Scientist: The target is a peptidyl-prolyl cis-trans isomerase from Myxococcota: MSQSIAEGMVVGYRFTMIRREDGEELGGSPDGETDFYLHGAENIPPGLEAGLEGHKVGDKFQIDVDAAEGFGDRQDIEPIQVERSQFGEGDELEVGASVVAESDDGEPFLLFVVDFDDDKVVLDPNHPLAGVDLRFDVEVVSVRDATESEREHGHPHEGHHHHDH

The starting minibinder is: MSERERRLEKLREVLRRALEKVERGEYDFDEFVEELREVFDDIQSVTVPVDGETLHLYVFLGKPDPFELYELQRFFERVRQ

Predicted complex (target, then binder):
């Protein structure tokens, strides 16, 4: 009996993520590989999860996800500039590099390198895809009930369940 | 299972354990960063002054993907409350 995607199920799917504004492919499941999430556990952006609800193995379809239900709206937060010399010479610093930061008062931040030159590095707290309206081309590969451990942990354990006697 | 999926599963488990520590009042940022090294290679540590404050930066040279970043951002939002 084919199960429909609902809360408490581990879902295997494949996807291509596309920027709706211009049709650019932004990423997706590697060739022939399946991604997994626990439905109802906030493992994936809410608009993507909602679009997968009720589908069955073998379904292929598109899900439009506005930024607010995707990787978030862009927040109006001023980027942080730091001196390039603070990073060691010979670093492989790149645009798109992720930075985990903590302030003096102990608040953690996630920052992203959005620009740099010989003098400065510019760090942006917005997710790289914040403010981006998306389309996901998806295929549902598997649907199963989560184990008790998966429900307790709030995420799938696909790499740990293939032991026979 | 792909290398991407294995890394995401490992990240989710690190974040689950860290959230338990937050709930118990035992969360420590330096400890959390050490656990992130289990998931992301080549973390660089830098201390920089910014506008009269000091930031402790840990740079991921491996570039987490958008979904890994989503998990991290939601975790930090939970820590900040």
């Amino acid at each position: 009996m084919s199960q429909s995607i609902a809360e408490g199920m581990v879902v295997g799917y494949r996807f291509t993520m596309i920027r709706r504004e211009d049709g650019e492919e932004l990423g997706g499941s590697p060739d022939g590989e399946t991604d997994f999430y626990l439905h109802g556990a906030e493992n994936i952006p809410p608009g993507l999860e909602a679009g997968l609800e009720g589908h069955k193995v073998g379904d292929k379809f598109q899900i439009d996800v506005d930024a607010a239900e995707g990787f978030g709206d862009r927040q109006d937060i001023e980027p942080i500039q730091v001196e390039r010399s603070q990073f060691g010479e010979g670093d492989e610093l790149e645009v798109g590099a992720s930075v985990v930061a903590e302030s003096d008062d102990g608040e953690p931040f996630l920052l992203f390198v959005v620009d740099f030159d010989d003098d400065k590095v510019v760090l942006d707290p917005n997710h790289p895809l914040a403010g981006v309206d998306l389309r996901f081309d998806v295929e549902v590969v598997s649907v199963r009930d989560a184990t008790e451990s998966e429900r307790e942990h709030g995420h799938p354990h696909e790499g740990h369940h293939h032991h026979d006697h | 299972m792909s290398e991407r999926e294995r890394r995401l599963e490992k990240l989710r488990e690190v974040l689950r354990r860290a959230l338990e520590k937050v709930e118990r009042g035992e969360y420590d940022f330096d400890e959390f960063v050490e656990e992130l090294r289990e998931v992301f290679d080549d973390i660089q540590s830098v201390t920089v002054p910014v506008d009269g404050e000091t930031l402790h930066l840990y740079v991921f040279l491996g570039k987490p993907d958008p979904f890994e970043l989503y998990e991290l951002q939601r975790f930090f939002e939970r820590v900040r409350q």

Colleague: All the structures and binding effects here are computed predictions, not measurements.

Scientist: Is the H56K+L57F candidate predicted to bind more strongly or more weakly than the start?

Colleague: Neither, so the start remains our working design. On the binder's second strand, H56 pairs its backbone with target E102, while L57 rests against target V99 and A101. Both replacements make only glancing contact, a loosening that the outcome doesn't reflect.

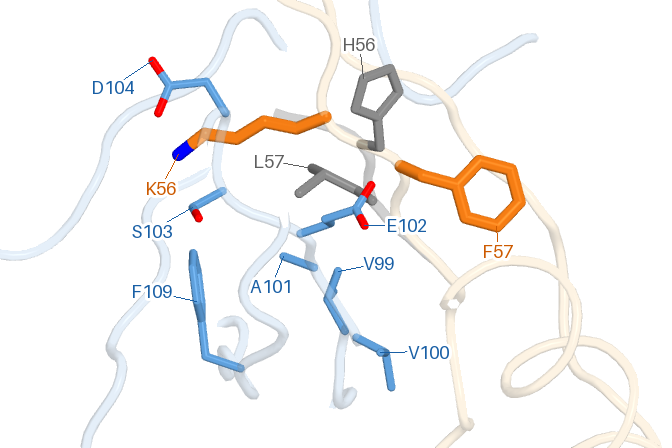
H56K+L57F near target V99, A101 and E102, with old side chains gray, new ones orange and target residues blue. Here and below, any dashes link polar atoms that lie close in one sampled model; the text follows the consensus of the predictions, so the two can differ.

Scientist: Would P49E+L69T be a gain or a loss for binding?

Colleague: A predicted gain, and it becomes the working design. In the binder's third helix, L69 lies against target F112 and P128. Threonine keeps the F112 contact and hydrogen-bonds to target H127, suggesting that a small polar group suits this spot. Position 49, on the first strand, only grazes target Q86 before and after. That points toward L69T, though the mutations aren't separated.

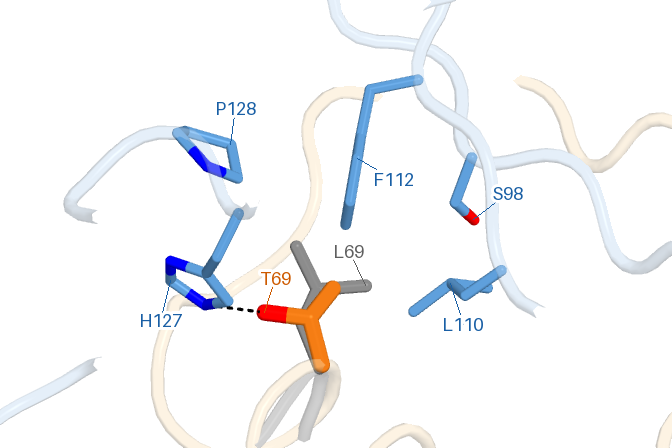
L69T beside target F112, H127 and P128.

Scientist: Does E9D+L57M favor binding or disfavor it?

Colleague: Neither, the predictions suggest, so we keep the working design. Shortening E9, in the binder's first helix, gives up its contact with target H157. Methionine at 57 keeps target V99 and exchanges A101 for L123, plausibly an even trade between hydrophobic neighbors.

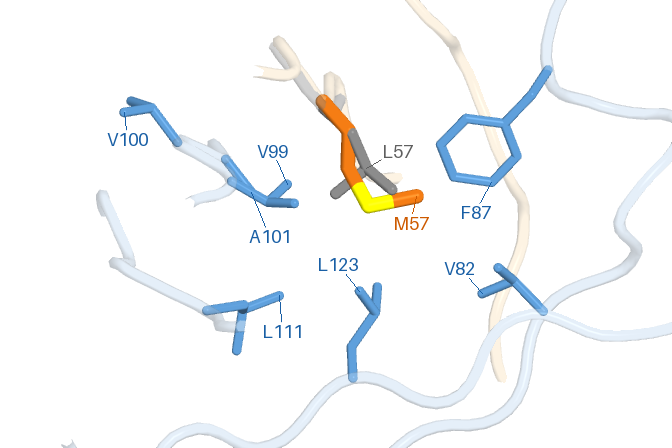
L57M among target V99, A101 and L123.

Scientist: Is Y58W+R74K expected to raise affinity?

Colleague: No, predicted affinity is about unchanged, and neither mutation is kept. Tryptophan preserves the second strand's backbone hydrogen bond to target V100 and adds packing there. In the third helix, lysine replaces arginine's salt bridge to target E42 with a hydrogen bond to its backbone. The effects may be small or may cancel.

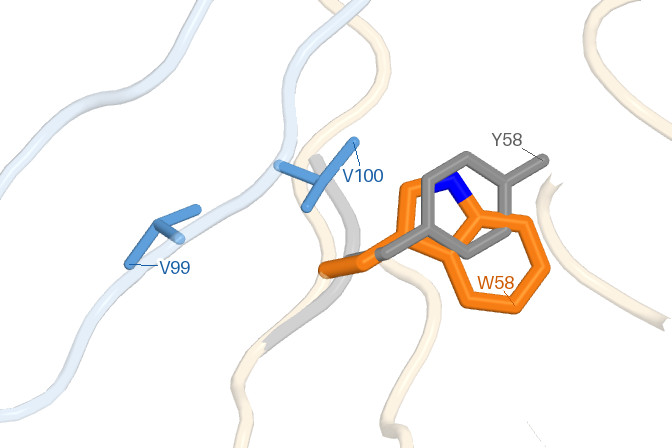
Y58W next to target V99 and V100.

Scientist: True or false: V46Y+Y70W weakens predicted binding.

Colleague: False, it is predicted to strengthen it, and this becomes the working design. On the binder's first strand, V46 touches target F87. Tyrosine keeps that contact and reaches target D91, hydrogen-bonding to it. In the third helix, tryptophan retains Y70's contacts with target I44, P45 and F71 and extends to E42 and N43. Both larger rings cover more surface, so either could contribute.

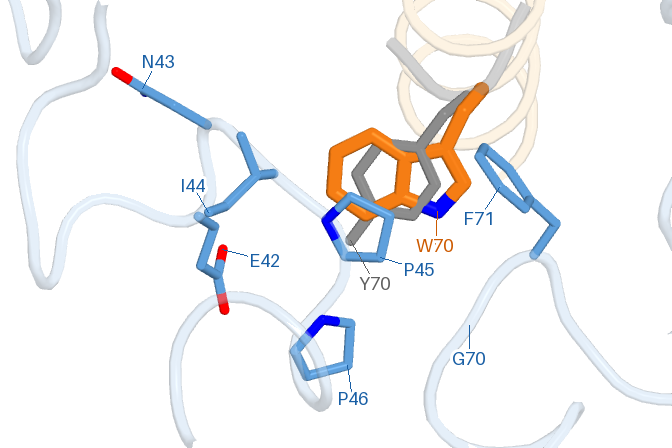
Y70W with target E42, N43, I44, P45 and F71.

Scientist: Would H56K+Y58F outcompete the working design for the target?

Colleague: Plausibly not; they look evenly matched in the predictions, so it isn't adopted. Binder K56 adds a salt bridge to target E102, while F58 loses tyrosine's packing against target V100. Both keep their backbone hydrogen bonds, which may matter more here than the side chains.

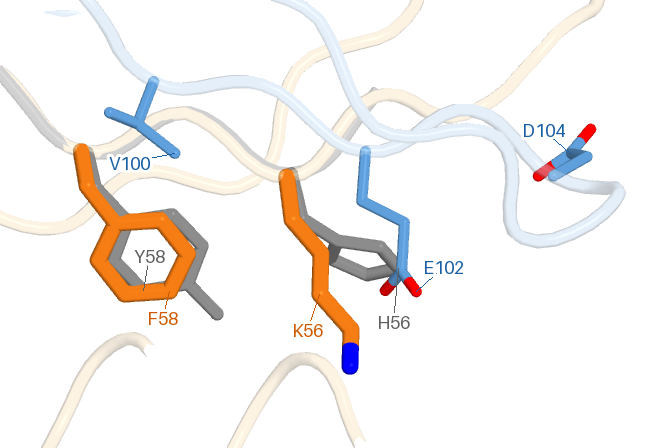
H56K+Y58F opposite target V100 and E102.

Scientist: Is E5M+R80Q a stronger or weaker binder in the predictions?

Colleague: About on par, so the working design stands. In the binder's first helix, methionine removes a negative charge near target D35 and contacts both D35 and F36. At the end of the third helix, glutamine keeps the hydrogen bond to target P108's backbone but loses arginine's salt bridge with E107. Relieving a repulsion may offset losing an attraction.

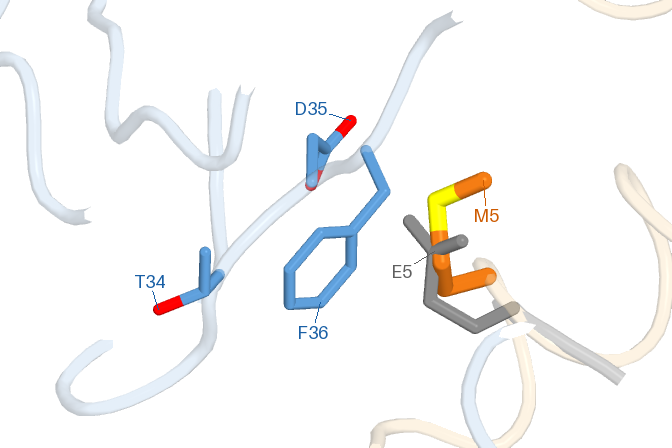
E5M beside target D35 and F36.

Scientist: Would E9L+H56K be a gain or a loss?

Colleague: Neither is predicted, and we leave it behind. Leucine moves binder position 9 from target H157 to P156, and K56 again forms its salt bridge with target E102. That charge pair still brings no evident benefit, perhaps because water competes for both partners.

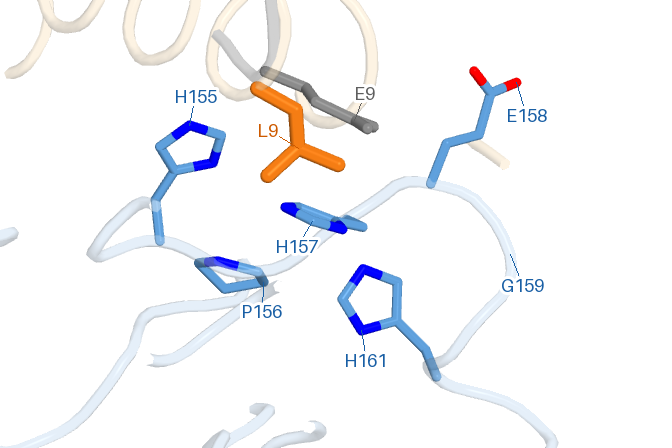
E9L near target P156 and H157.

Scientist: Does Y46I+L61M favor binding or disfavor it?

Colleague: It is predicted to disfavor it, so the working design stays. Isoleucine still touches target F87 but loses tyrosine's packing and hydrogen bond with D91. In the binder loop after the second strand, methionine meets target E92, which leucine only brushes. Losing D91 is the likelier cause, since like valine, isoleucine is short and has no hydroxyl. Still, both mutations arrive together, and other contacts fade too, including binder R78's salt bridge with target E42.

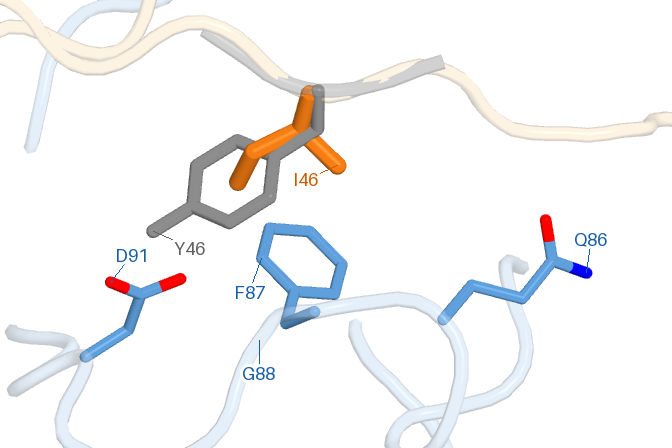
Y46I near target F87 and D91.

Scientist: Is F29V+F76I an affinity-raising pair?

Colleague: No, computed affinity holds steady, and we keep both phenylalanines. They sit in the binder's second and third helices. Valine at 29 retains target E102 but loses V100 and P108, while isoleucine at 76 retains target P108 and F109 but loses V100. The contacts don't clearly explain why this is tolerated.

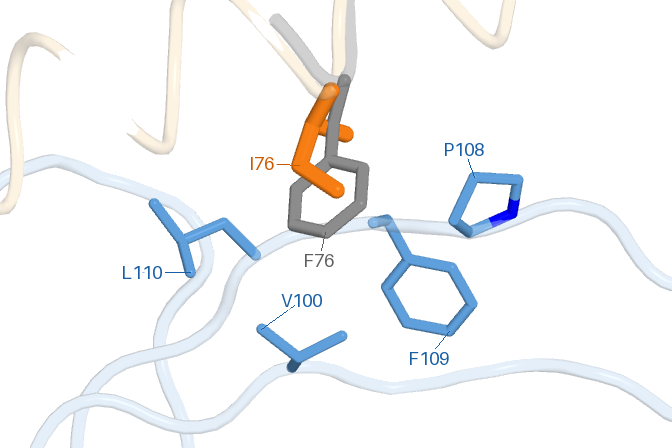
F76I facing target V100, P108 and F109.

Scientist: True or false: H56K+W70Y makes a weaker binder.

Colleague: False; predicted binding hardly shifts, and the working design is unchanged. Binder K56 bridges to target E102 again. Tyrosine at 70 gives up target E42 and N43 but keeps I44, P45 and F71, so either ring seems adequate. This hints that V46Y supplies more of the earlier gain, although H56K could mask a loss.

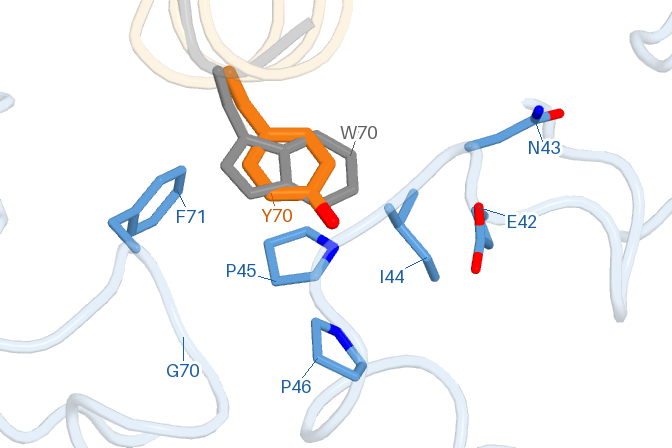
W70Y with target E42, N43, I44, P45 and F71.

Scientist: Would E13Q+R16V outcompete the working design?

Colleague: Probably not; the predictions put them level, so it is set aside. In the binder's first helix, E13 hydrogen-bonds to target H155 and R16 leans against target H153. Glutamine and valine scarcely reach those histidines, which suggests these contacts contribute little.

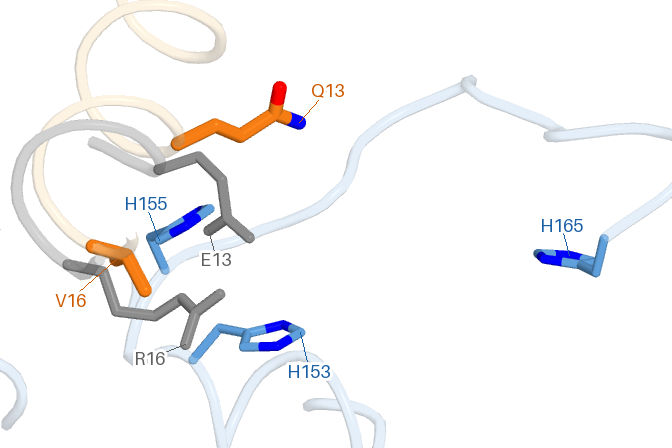
E13Q+R16V near target H153 and H155.

Scientist: Does E49M+L61R give a stronger or weaker binder?

Colleague: Neither, by prediction, and it isn't carried forward. Binder position 49 now hydrogen-bonds to target Q86 through its backbone, which methionine does as well as glutamate. Arginine at 61 turns a faint contact with target E92 into a hydrogen bond to its backbone, without apparent benefit.

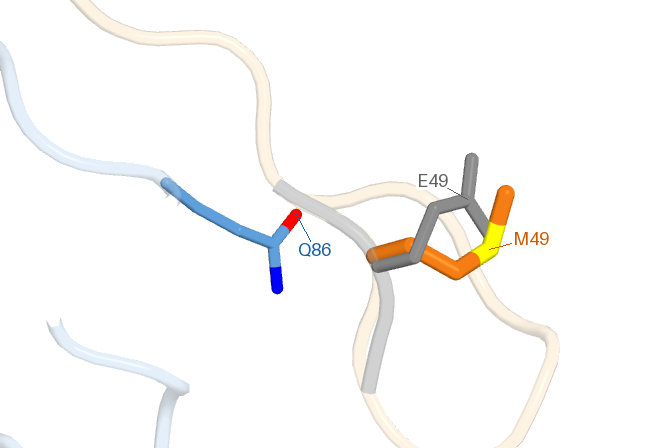
E49M beside target Q86.

Scientist: Would R12K+L72S be a gain or a loss?

Colleague: A predicted loss, so we keep the working design. From the binder's first helix, R12 hydrogen-bonds to the backbones of target F36 and N43. Lysine retains only the contact with target H155. It has the same charge but lacks arginine's broad, forked hydrogen-bonding group, which may explain the loss. Position 72 hardly meets target L110 either way, but serine could also destabilize the third helix, so the cause isn't isolated.

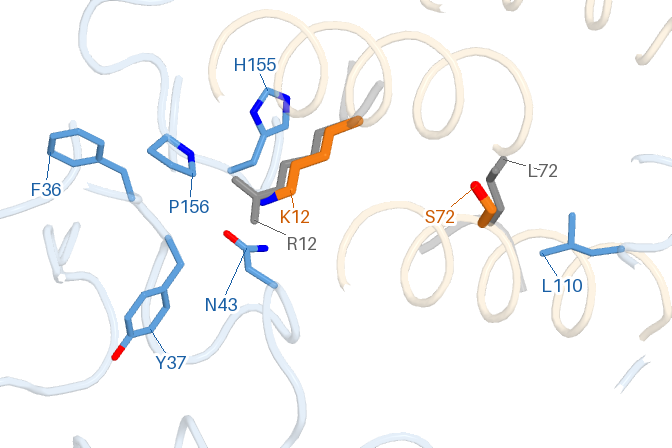
R12K+L72S with target F36, N43, L110 and H155.

Scientist: Does R16Q+P66A favor binding or disfavor it?

Colleague: Neither, it seems from the predictions, and we retain neither mutation. Glutamine at binder position 16 still contacts target H153. At the start of the third helix, alanine loses proline's contact with target L129 but keeps F71 and the backbone hydrogen bond to H127, which may be enough.

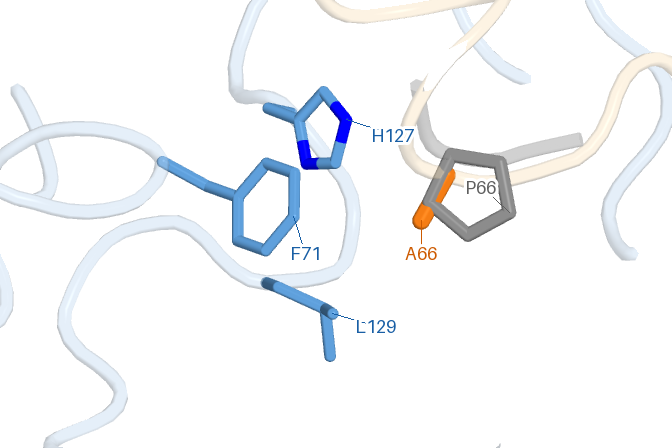
P66A among target F71, H127 and L129.

Scientist: Does E49D+E53Y improve affinity?

Colleague: No, modelled affinity stays much the same, as does our working design. Aspartate preserves the binder's backbone hydrogen bond to target Q86. On the second strand, E53 skims target S103, and tyrosine merely skims I80 and D104. A big ring probably offers little without a surface to settle against.

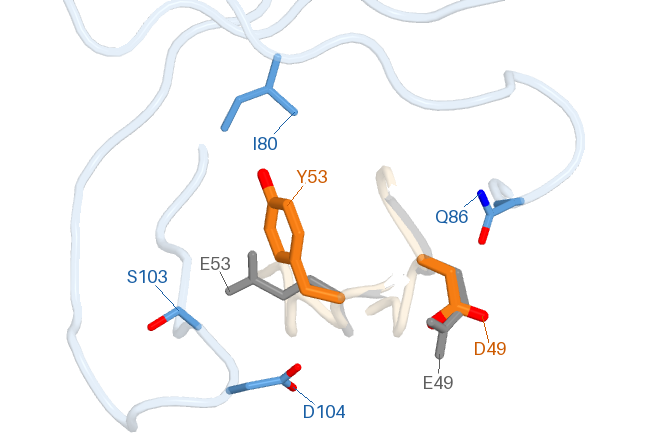
E49D+E53Y near target I80, Q86, S103 and D104.

Scientist: True or false: S2W+E53S weakens binding.

Colleague: False; expected binding hardly moves, and the candidate isn't kept. Near the binder's N-terminus, tryptophan trades serine's hydrogen bond with target E33 for contact with target L26. Serine at 53 only brushes target D104. Both positions seem peripheral.

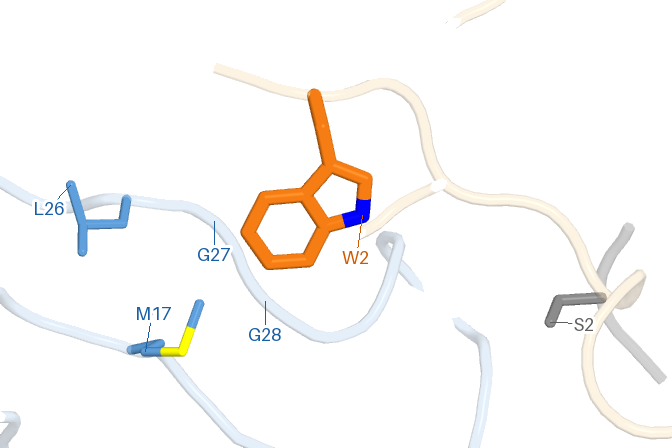
S2W near target M17 and L26, with the old binder laid onto the new pose.

Scientist: Would E9N+T54H outcompete the working design?

Colleague: Plausibly not; they are predicted to be evenly matched. Asparagine at binder position 9 exchanges contact with target H157 for a hydrogen bond to P156's backbone. On the second strand, histidine keeps threonine's backbone pairing with target D104 and adds further hydrogen bonding there. Those new bonds bring no evident advantage, so the working design stands.

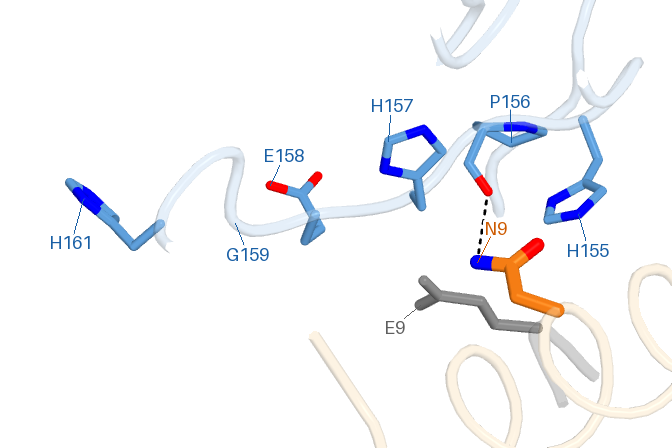
E9N near target P156 and H157.

Scientist: Which design is best overall?

Colleague: The one carrying V46Y+P49E+L69T+Y70W, which is predicted to be far better than the start, with a confidently modelled interface: MSERERRLEKLREVLRRALEKVERGEYDFDEFVEELREVFDDIQSYTVEVDGETLHLYVFLGKPDPFETWELQRFFERVRQ

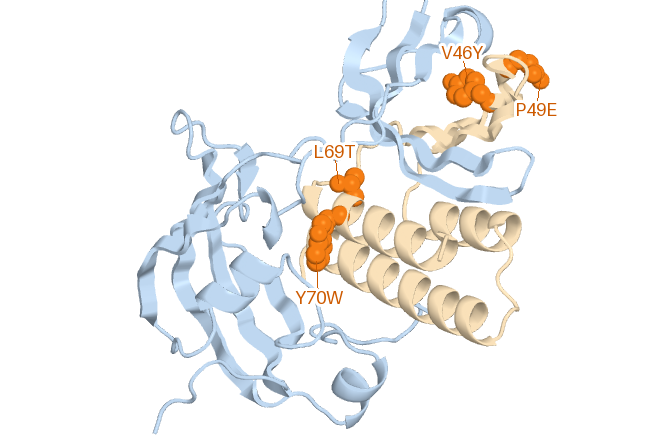
The final complex, with the target pale blue, the binder pale orange and side chains that differ from the start as orange spheres.

Scientist: What does this target want from a binder?

Colleague: The predictions favor a strand and a helix working together. Binder positions 54, 56, 58 and 60 pair their backbones with target D104, E102, V100 and S98, and the side chains tried along that strand are largely interchangeable. On the neighboring strand, position 46 favors tyrosine, which spans target F87 and D91.

In the third helix, the predictions support a small hydrogen-bonding side chain at 69, beside target H127, and an aromatic ring at 70, against target I44, P45 and F71. Binder F67 sits among hydrophobic target residues including F15, L48 and F71, though no candidate varies it. In the first helix, they favor keeping arginine at 12 to engage the backbone of target F36 and N43.

The combinations predicted to weaken binding, and so to avoid, are Y46I+L61M and R12K+L72S. Each removes a side chain's hydrogen bonding to the target, though its partner mutation may share the blame. Adding a salt bridge at 56, or varying binder positions 2, 9, 16 and 53, brings no predicted gain in the combinations tried.